Researcher: The target is a Sel1 repeat-containing protein from Acinetobacter, possibly a single domain of it: MNFKKATDDAEHLYSAGVITVQTQMDYRSGIQQLETAAKAGHAKAAMFLSQLYQQGFRVERDSMKAQYWENYVYQIA

The starting design is an antibody Fv, numbered sequentially along each chain: VH: EVKLVESGGGLVQPGGSLTLSCATSGFTFRDYEFYWVRQTPEKRLEWVAYISPGGSVKYYSDAVKGRFTISRDNAKNTLFLQMSRLKSEDTAVYYCARDPLWILDYWGQGTSVTVSS VL: DVVMTQTPLSLPVSLGDQASISCRSSQSLQFFFLSNFFHWYLQKPGQSPKLLIYKISNRASGVPDRFSGSGSGTDFTLKISRVEAEDLGVYFCSQPINHYSVTFGGGTKLEIK

A model of the two together, with the target as the first chain:
Amino acid sequence: MNFKKATDDAEHLYSAGVITVQTQMDYRSGIQQLETAAKAGHAKAAMFLSQLYQQGFRVERDSMKAQYWENYVYQIA
Amino acid sequence: EVKLVESGGGLVQPGGSLTLSCATSGFTFRDYEFYWVRQTPEKRLEWVAYISPGGSVKYYSDAVKGRFTISRDNAKNTLFLQMSRLKSEDTAVYYCARDPLWILDYWGQGTSVTVSS
Amino acid sequence: DVVMTQTPLSLPVSLGDQASISCRSSQSLQFFFLSNFFHWYLQKPGQSPKLLIYKISNRASGVPDRFSGSGSGTDFTLKISRVEAEDLGVYFCSQPINHYSVTFGGGTKLEIK
């Protein structure tokens, strides 16, 4: 089974997700966009999620989720 | 060995056009985001343009938006900067830089662009 | 707008001296964790900038341990415990502002008295 590196859709989802988390009251769709991008192989999206959970920005702080997404970055790389 | 080499700089009159190239080797080019960064005659560093690994997401600094186009050829491991309607303010050494994760970890040696009458 | 201010602009030293360079950003980032992606570059005479310290305190490959970085938030410091002739050049700090744009400090020239 081929694992495809980040697609054009993943790159757009990352950008849209960051903007949404930064600017919108309904930030949860931005989190979902970041998760989708990260699962599609977008390393910065995965690191962004890791840091959101580490610092508790718009999500409850969760060091285990932070570590999960940081490890995901290294698997992509 | 990670290597980036810029070329295509030169002397150009105001209003002219120029295309810069950045040839790369020693890594999987298609996996990385890239920047063009310029160093002005005053030695200030300024980011110019950004391109995503797939090439579909591009950003430009306000100083060059609408005049410069960043592009990449992932089959040839080469980054490009098309510059048009050049101004004296665009005079600088232009670097390409690789970005793994918000870190410009390798830079080329630069190519000089002089915009002068 | 985030402005990075380096002090001093010029730092004359004798070989073997300790040197300290500061970089301050004009405001906290909205995504405060991006402040951790703070870097130092060294541009030796006639060369391009090269990564020296990444993510505040991590030395890039081949950088000797006399270089150390520290700081958090808006205030960052680079220290050289014993300056050598090969350390001469201009030091730039850098930080992302958002997911794509990058700002650089104005530079600090390290030079021998």

How does it sit?

Modeller: It lies across a mostly helical surface. Heavy CDR-H2 gathers around the target's Glu11, while heavy Glu33 and Asp99 form salt bridges with its Lys44. Heavy Leu101 and Trp102 rest against the target's Lys44 and Met47, and light CDR-L1 and CDR-L3 cover a stretch that includes its Val18, Gln22 and Phe48. Every structure and outcome here is computed, and none has been checked by experiment.

Researcher: With that design as the baseline, is predicted binding gained or reduced with heavy D99N?

Modeller: Reduced. Asp99, in CDR-H3, pairs with the target's Lys44. Asparagine has nearly the same shape but no charge, which suggests the charge matters. The variant has no reliable pose, so its contacts can't confirm that.

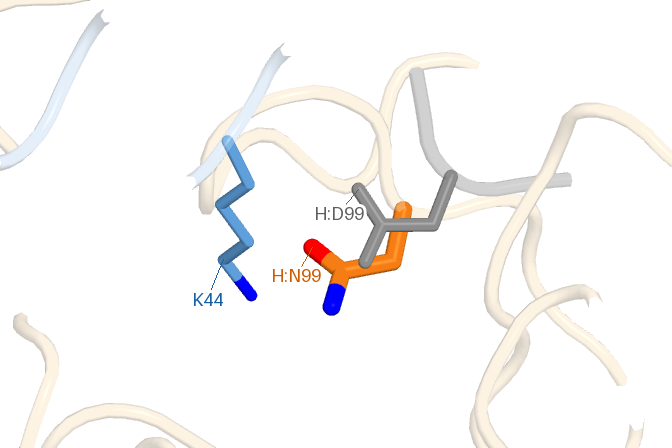
Heavy D99N beside the target's Lys44, with the old side chain in gray, the new one in orange and target residues in blue. Throughout, dashed lines are the polar contacts of just the one model drawn; the text follows the consensus of the predictions, so the two can differ.

Researcher: Is light H99V an expected upgrade or downgrade?

Modeller: Neither; a sideways move. His99, in CDR-L3, touches the target's Tyr14, Val18 and Ile19 and hydrogen-bonds to Ser15. Valine gives up that bond and lies against Val18 and Phe48. Several CDR-H2 hydrogen bonds to the target's Glu11 also go, while heavy Tyr50 gains one. Gains and losses may cancel, and histidine stays.

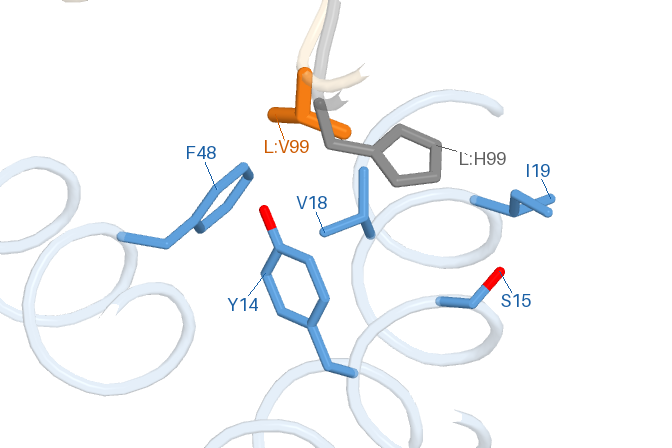
Light H99V with the target's Tyr14, Ser15, Val18, Ile19 and Phe48.

Researcher: What is the expected binding outcome of heavy L101W?

Modeller: Likely impaired relative to the baseline. Leu101, in CDR-H3, fits against the target's Ala43, Lys44 and Met47. Tryptophan may be too bulky there, though the model settles on no trustworthy pose to show it.

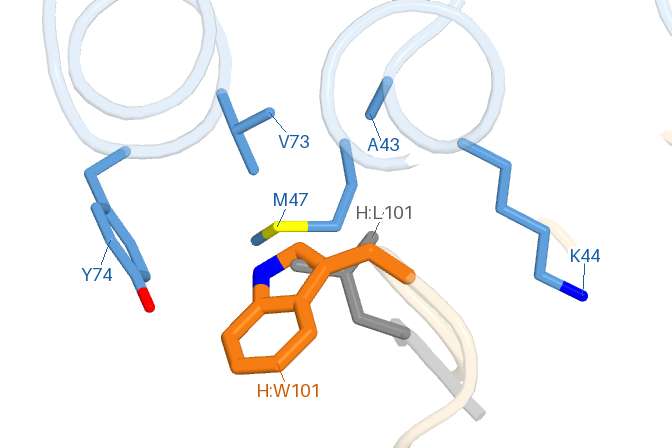
Heavy L101W with the target's Ala43, Lys44, Met47, Val73 and Tyr74.

Researcher: Is the binder with light Q30N predicted to be weaker or stronger?

Modeller: Neither. Gln30, in CDR-L1, hydrogen-bonds to the side chain and backbone of the target's Gln22. The shorter asparagine keeps no lasting contact, but light Phe33 picks up Gln22 and heavy Trp102 picks up the target's Tyr14. Those hydrogen bonds appear replaceable. The starting design remains the baseline.

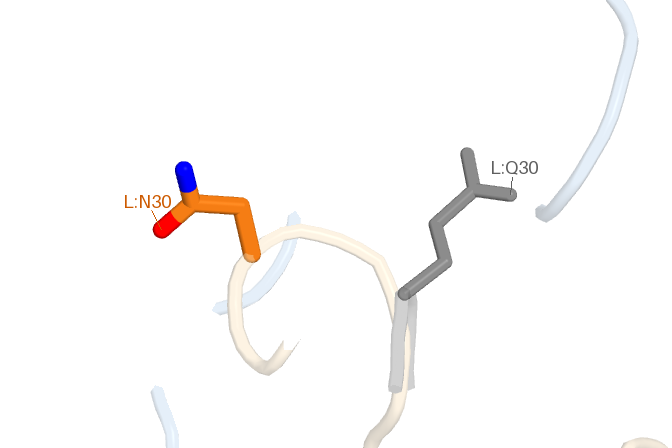
Light Q30N, with the old binder laid onto the new pose and no target residue near enough to draw.

Researcher: Does heavy E33D gain or lose binding in the model?

Modeller: It gains, by a large margin, and becomes the baseline. Both acids at this CDR-H1 position lie against the target's Lys44 and form a salt bridge with it. Nearby, heavy Ser56 trades a hydrogen bond to the target's Asp8 for a backbone one to Glu11. The shorter aspartate may hold the charge in a better place with less flexibility, but the contacts hardly explain so large an effect.

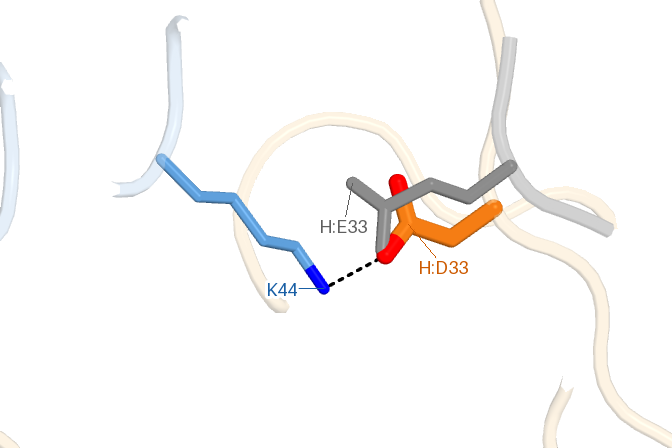
Heavy E33D beside the target's Lys44.

Researcher: For predicted binding, is heavy V57L an upgrade or a downgrade?

Modeller: An upgrade, and it joins E33D in the baseline. Valine and leucine at this CDR-H2 position both touch the target's Glu11, His12 and Ser15, but the longer leucine probably fills the space more fully. Contacts also appear elsewhere: heavy Trp102 with the target's Tyr14, light Phe31 with Arg58, and light His99 with Ser15.

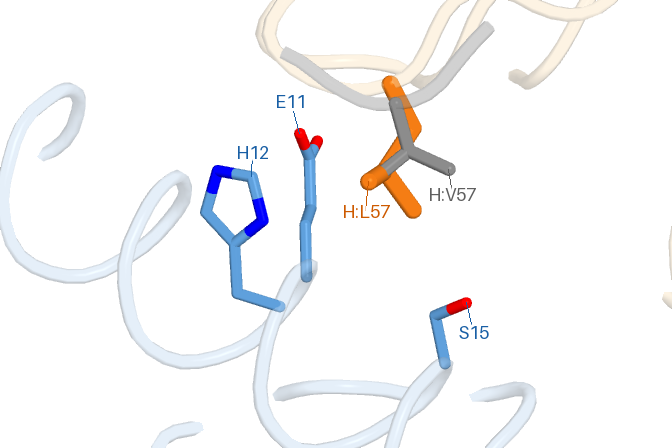
Heavy V57L with the target's Glu11, His12 and Ser15.

Researcher: Give me the expected outcome of heavy Y59F.

Modeller: Likely comparable to the baseline. Tyr59, in CDR-H2, hydrogen-bonds to the target's Ser15. Phenylalanine lacks the hydroxyl and only grazes that residue. The bond seems to add little, perhaps because water can satisfy the serine equally well. Tyrosine stays.

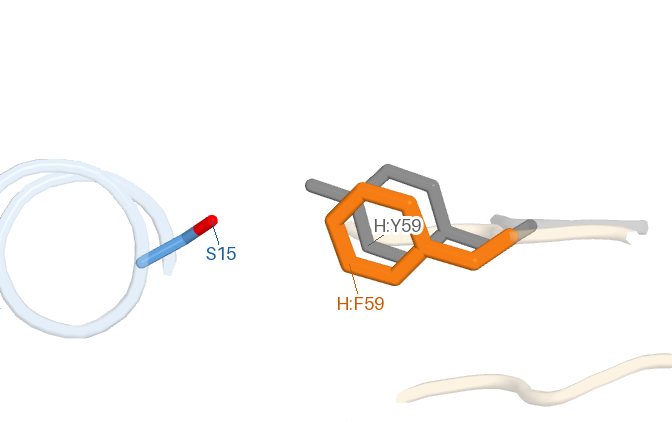
Heavy Y59F beside the target's Ser15.

Researcher: Weaker or stronger, by prediction: the binder with heavy D99S?

Modeller: Much weaker. Serine is short and neutral, and the salt bridge to the target's Lys44 gives way to no stable contact. Heavy Asp33 also stops packing against that lysine, and heavy Trp102 loses its hold on the target's Tyr14. As with asparagine, the missing charge is the likely cause, and here the neighbours suffer too.

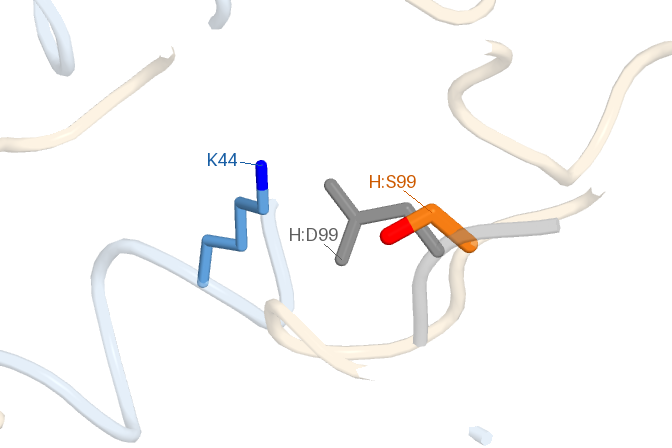
Heavy D99S beside the target's Lys44.

Researcher: Is modelled binding gained or reduced with heavy L101I?

Modeller: Neither; it's about unchanged. Isoleucine meets the target's Ala43, Lys44 and Met47 just as leucine does, although heavy Leu57 slips off the target's His12 and light Phe31 off Arg58. The site seems to accept either branching pattern in a hydrophobic side chain of this size. Leucine is kept.

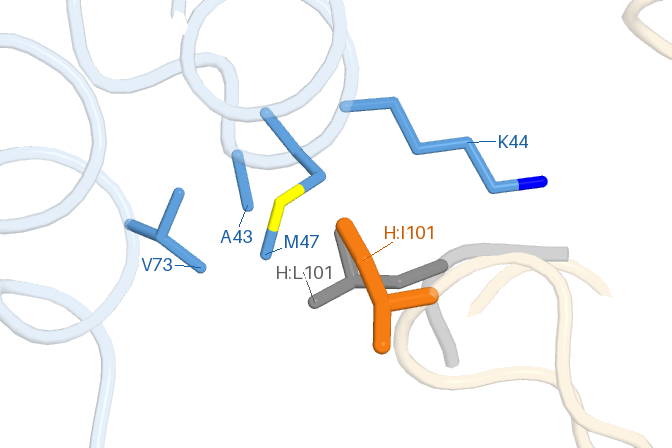
Heavy L101I with the target's Ala43, Lys44, Met47 and Val73.

Researcher: Is heavy Y50W/L101W a predicted upgrade or downgrade?

Modeller: A downgrade. At position 50, in CDR-H2, either ring only brushes the target's Lys44. At 101, leucine's fit against Ala43, Lys44 and Met47 shrinks to a glancing touch of Lys44 by tryptophan. Heavy Leu57 also leaves the target's Ser15. L101W alone fares worse on the starting design, so it is the likelier cause, but the effect of Y50W can't be separated.

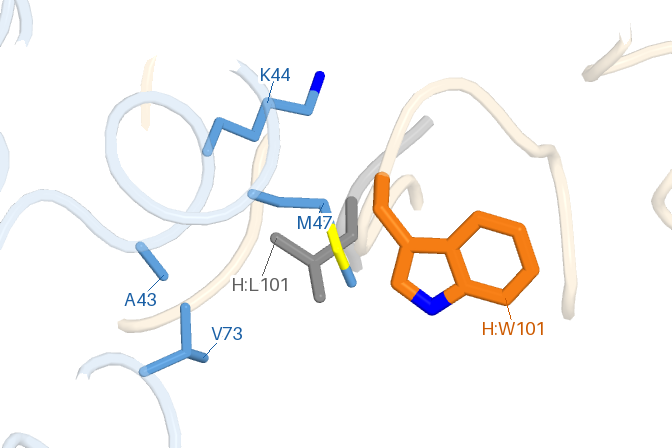
The L101W substitution of heavy Y50W/L101W, with the target's Ala43, Lys44, Met47 and Val73.

Researcher: How is light F33H expected to bind relative to the baseline?

Modeller: Likely about as well. In the baseline, this CDR-L1 phenylalanine touches the target's Val21, Gln22, Phe48, Leu52 and Phe57, with a backbone hydrogen bond to Gln55. Histidine keeps that bond and the Phe57 contact, and adds another hydrogen bond to Gln55. The polar gain may offset the lost packing. The baseline keeps phenylalanine.

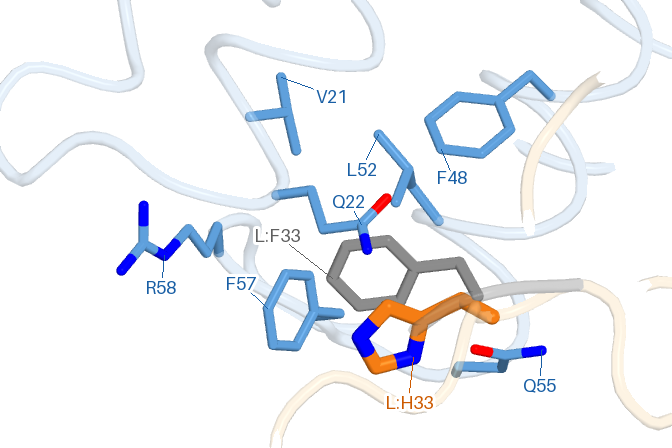
Light F33H with target residues including Gln22, Phe48, Leu52, Gln55 and Phe57.

Researcher: Does the model make the binder with heavy L57A weaker or stronger?

Modeller: Weaker. Leucine spans the target's Glu11, His12 and Ser15, whereas alanine reaches only Glu11. Heavy Ser56 next door also loses its hydrogen bonds to Glu11, and a new one from light Asn36 to the target's Gln51 apparently doesn't compensate. Together with valine, this suggests that filling the space helps seat the loop.

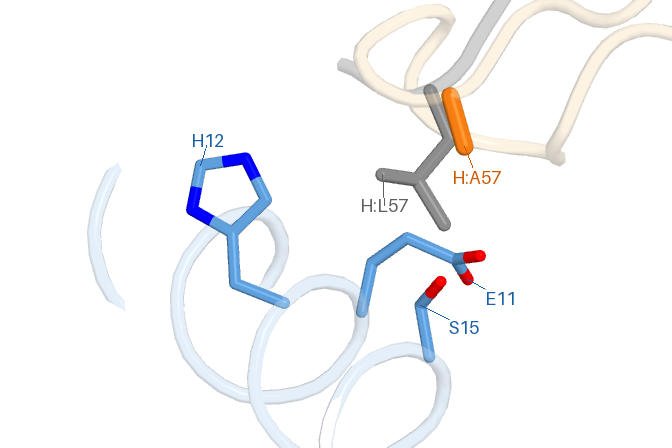
Heavy L57A with the target's Glu11, His12 and Ser15.

Researcher: Is binding predicted to be gained or reduced with heavy L101D?

Modeller: Greatly reduced. Of leucine's partners on the target, aspartate keeps only Met47, and it forms no salt bridge with Lys44 despite being close by. Light CDR-L1 contacts shuffle as well. A charged group is probably costly to bury against alanine, methionine and the hydrocarbon stem of a lysine.

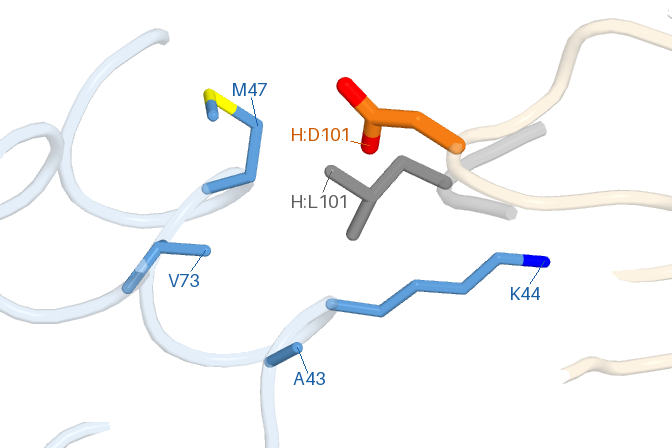
Heavy L101D with the target's Ala43, Lys44, Met47 and Val73.

Researcher: Take heavy P53H/light F33Q. Is that an expected upgrade or downgrade?

Modeller: An upgrade, and both are carried into the baseline. In CDR-H2, Pro53 has only marginal contact with the target's Glu11, while histidine rests against it and hydrogen-bonds through both side chain and backbone. Proline has no backbone NH to offer.

Light Gln33 keeps phenylalanine's contacts with the target's Phe48, Leu52 and Phe57 and its backbone bond to Gln55. It adds a hydrogen bond to Gln22 and a backbone one to Gln51, which light Asn36 now bonds to as well. Some packing is lost, including heavy Asp33's against the target's Lys44. The added hydrogen bonds plausibly explain the gain, but neither substitution can be credited alone.

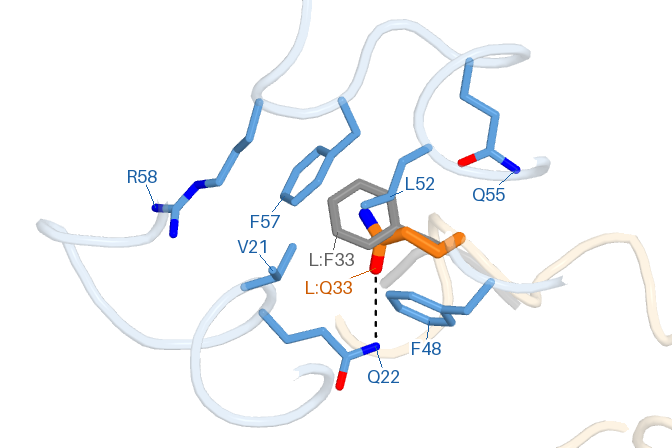
The light F33Q substitution of the pair, with target residues including Gln22, Phe48, Leu52, Gln55 and Phe57.

Researcher: What binding outcome is expected for heavy D99T/light F32N?

Modeller: Likely much impaired relative to the baseline. Threonine gives up the salt bridge and scarcely meets the target's Lys44, while heavy Trp102 loses its hydrogen bond to the target's Tyr14 and its packing on Phe48. At light position 32, in CDR-L1, both residues only skim the target's Gln55. The other neutral replacements of Asp99 point to the lost charge, though F32N may contribute.

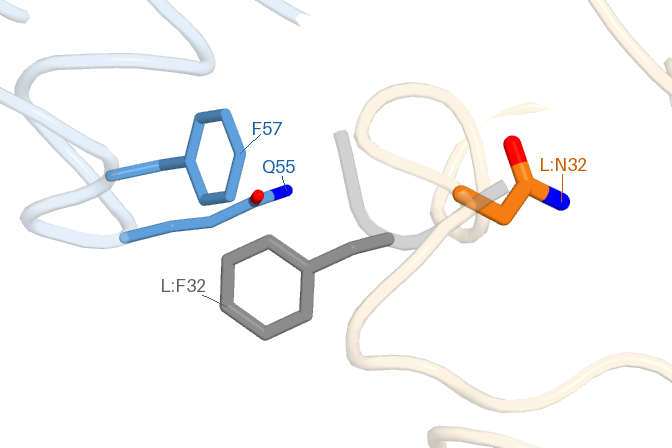
The light F32N substitution of the pair, with the target's Gln55 and Phe57.

Researcher: Which design is best overall?

Modeller: The one with heavy E33D/P53H/V57L and light F33Q. It has a confidently modelled interface and is predicted to bind far better than the start: VH: EVKLVESGGGLVQPGGSLTLSCATSGFTFRDYDFYWVRQTPEKRLEWVAYISHGGSLKYYSDAVKGRFTISRDNAKNTLFLQMSRLKSEDTAVYYCARDPLWILDYWGQGTSVTVSS VL: DVVMTQTPLSLPVSLGDQASISCRSSQSLQFFQLSNFFHWYLQKPGQSPKLLIYKISNRASGVPDRFSGSGSGTDFTLKISRVEAEDLGVYFCSQPINHYSVTFGGGTKLEIK

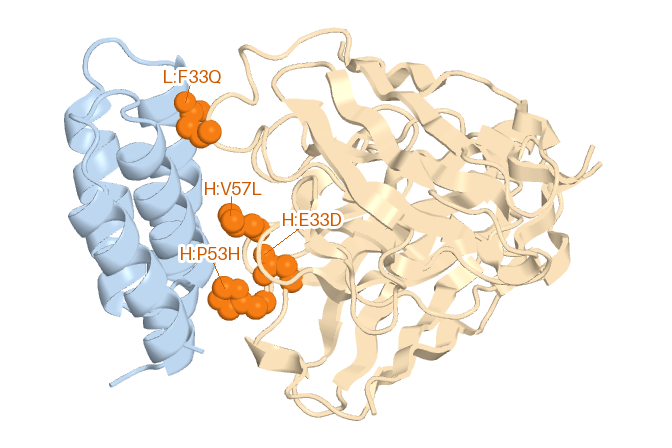
The whole final complex, with the target in pale blue, the binder in pale orange and the side chains that differ from the start as orange spheres.

Researcher: What does this target want from a binder?

Modeller: The predictions favor two acids around the target's Lys44: aspartate at heavy 99, and aspartate over glutamate at heavy 33. Beside them, heavy 101 suits leucine or isoleucine, while heavy Trp102, never varied, covers the target's Tyr14, Met47 and Phe48.

At the target's Glu11, they favor a CDR-H2 rich in hydrogen-bond donors, with leucine at heavy 57 lying along the helix. Heavy His53 and light Gln33 are favored as a pair, the glutamine combining packing with hydrogen bonds near the target's Phe48. Heavy 59 and light 30 and 99 each tolerate the one replacement tried.

What they advise against is a neutral residue at heavy 99, a bulky or acidic one at heavy 101, and one as small as alanine at heavy 57.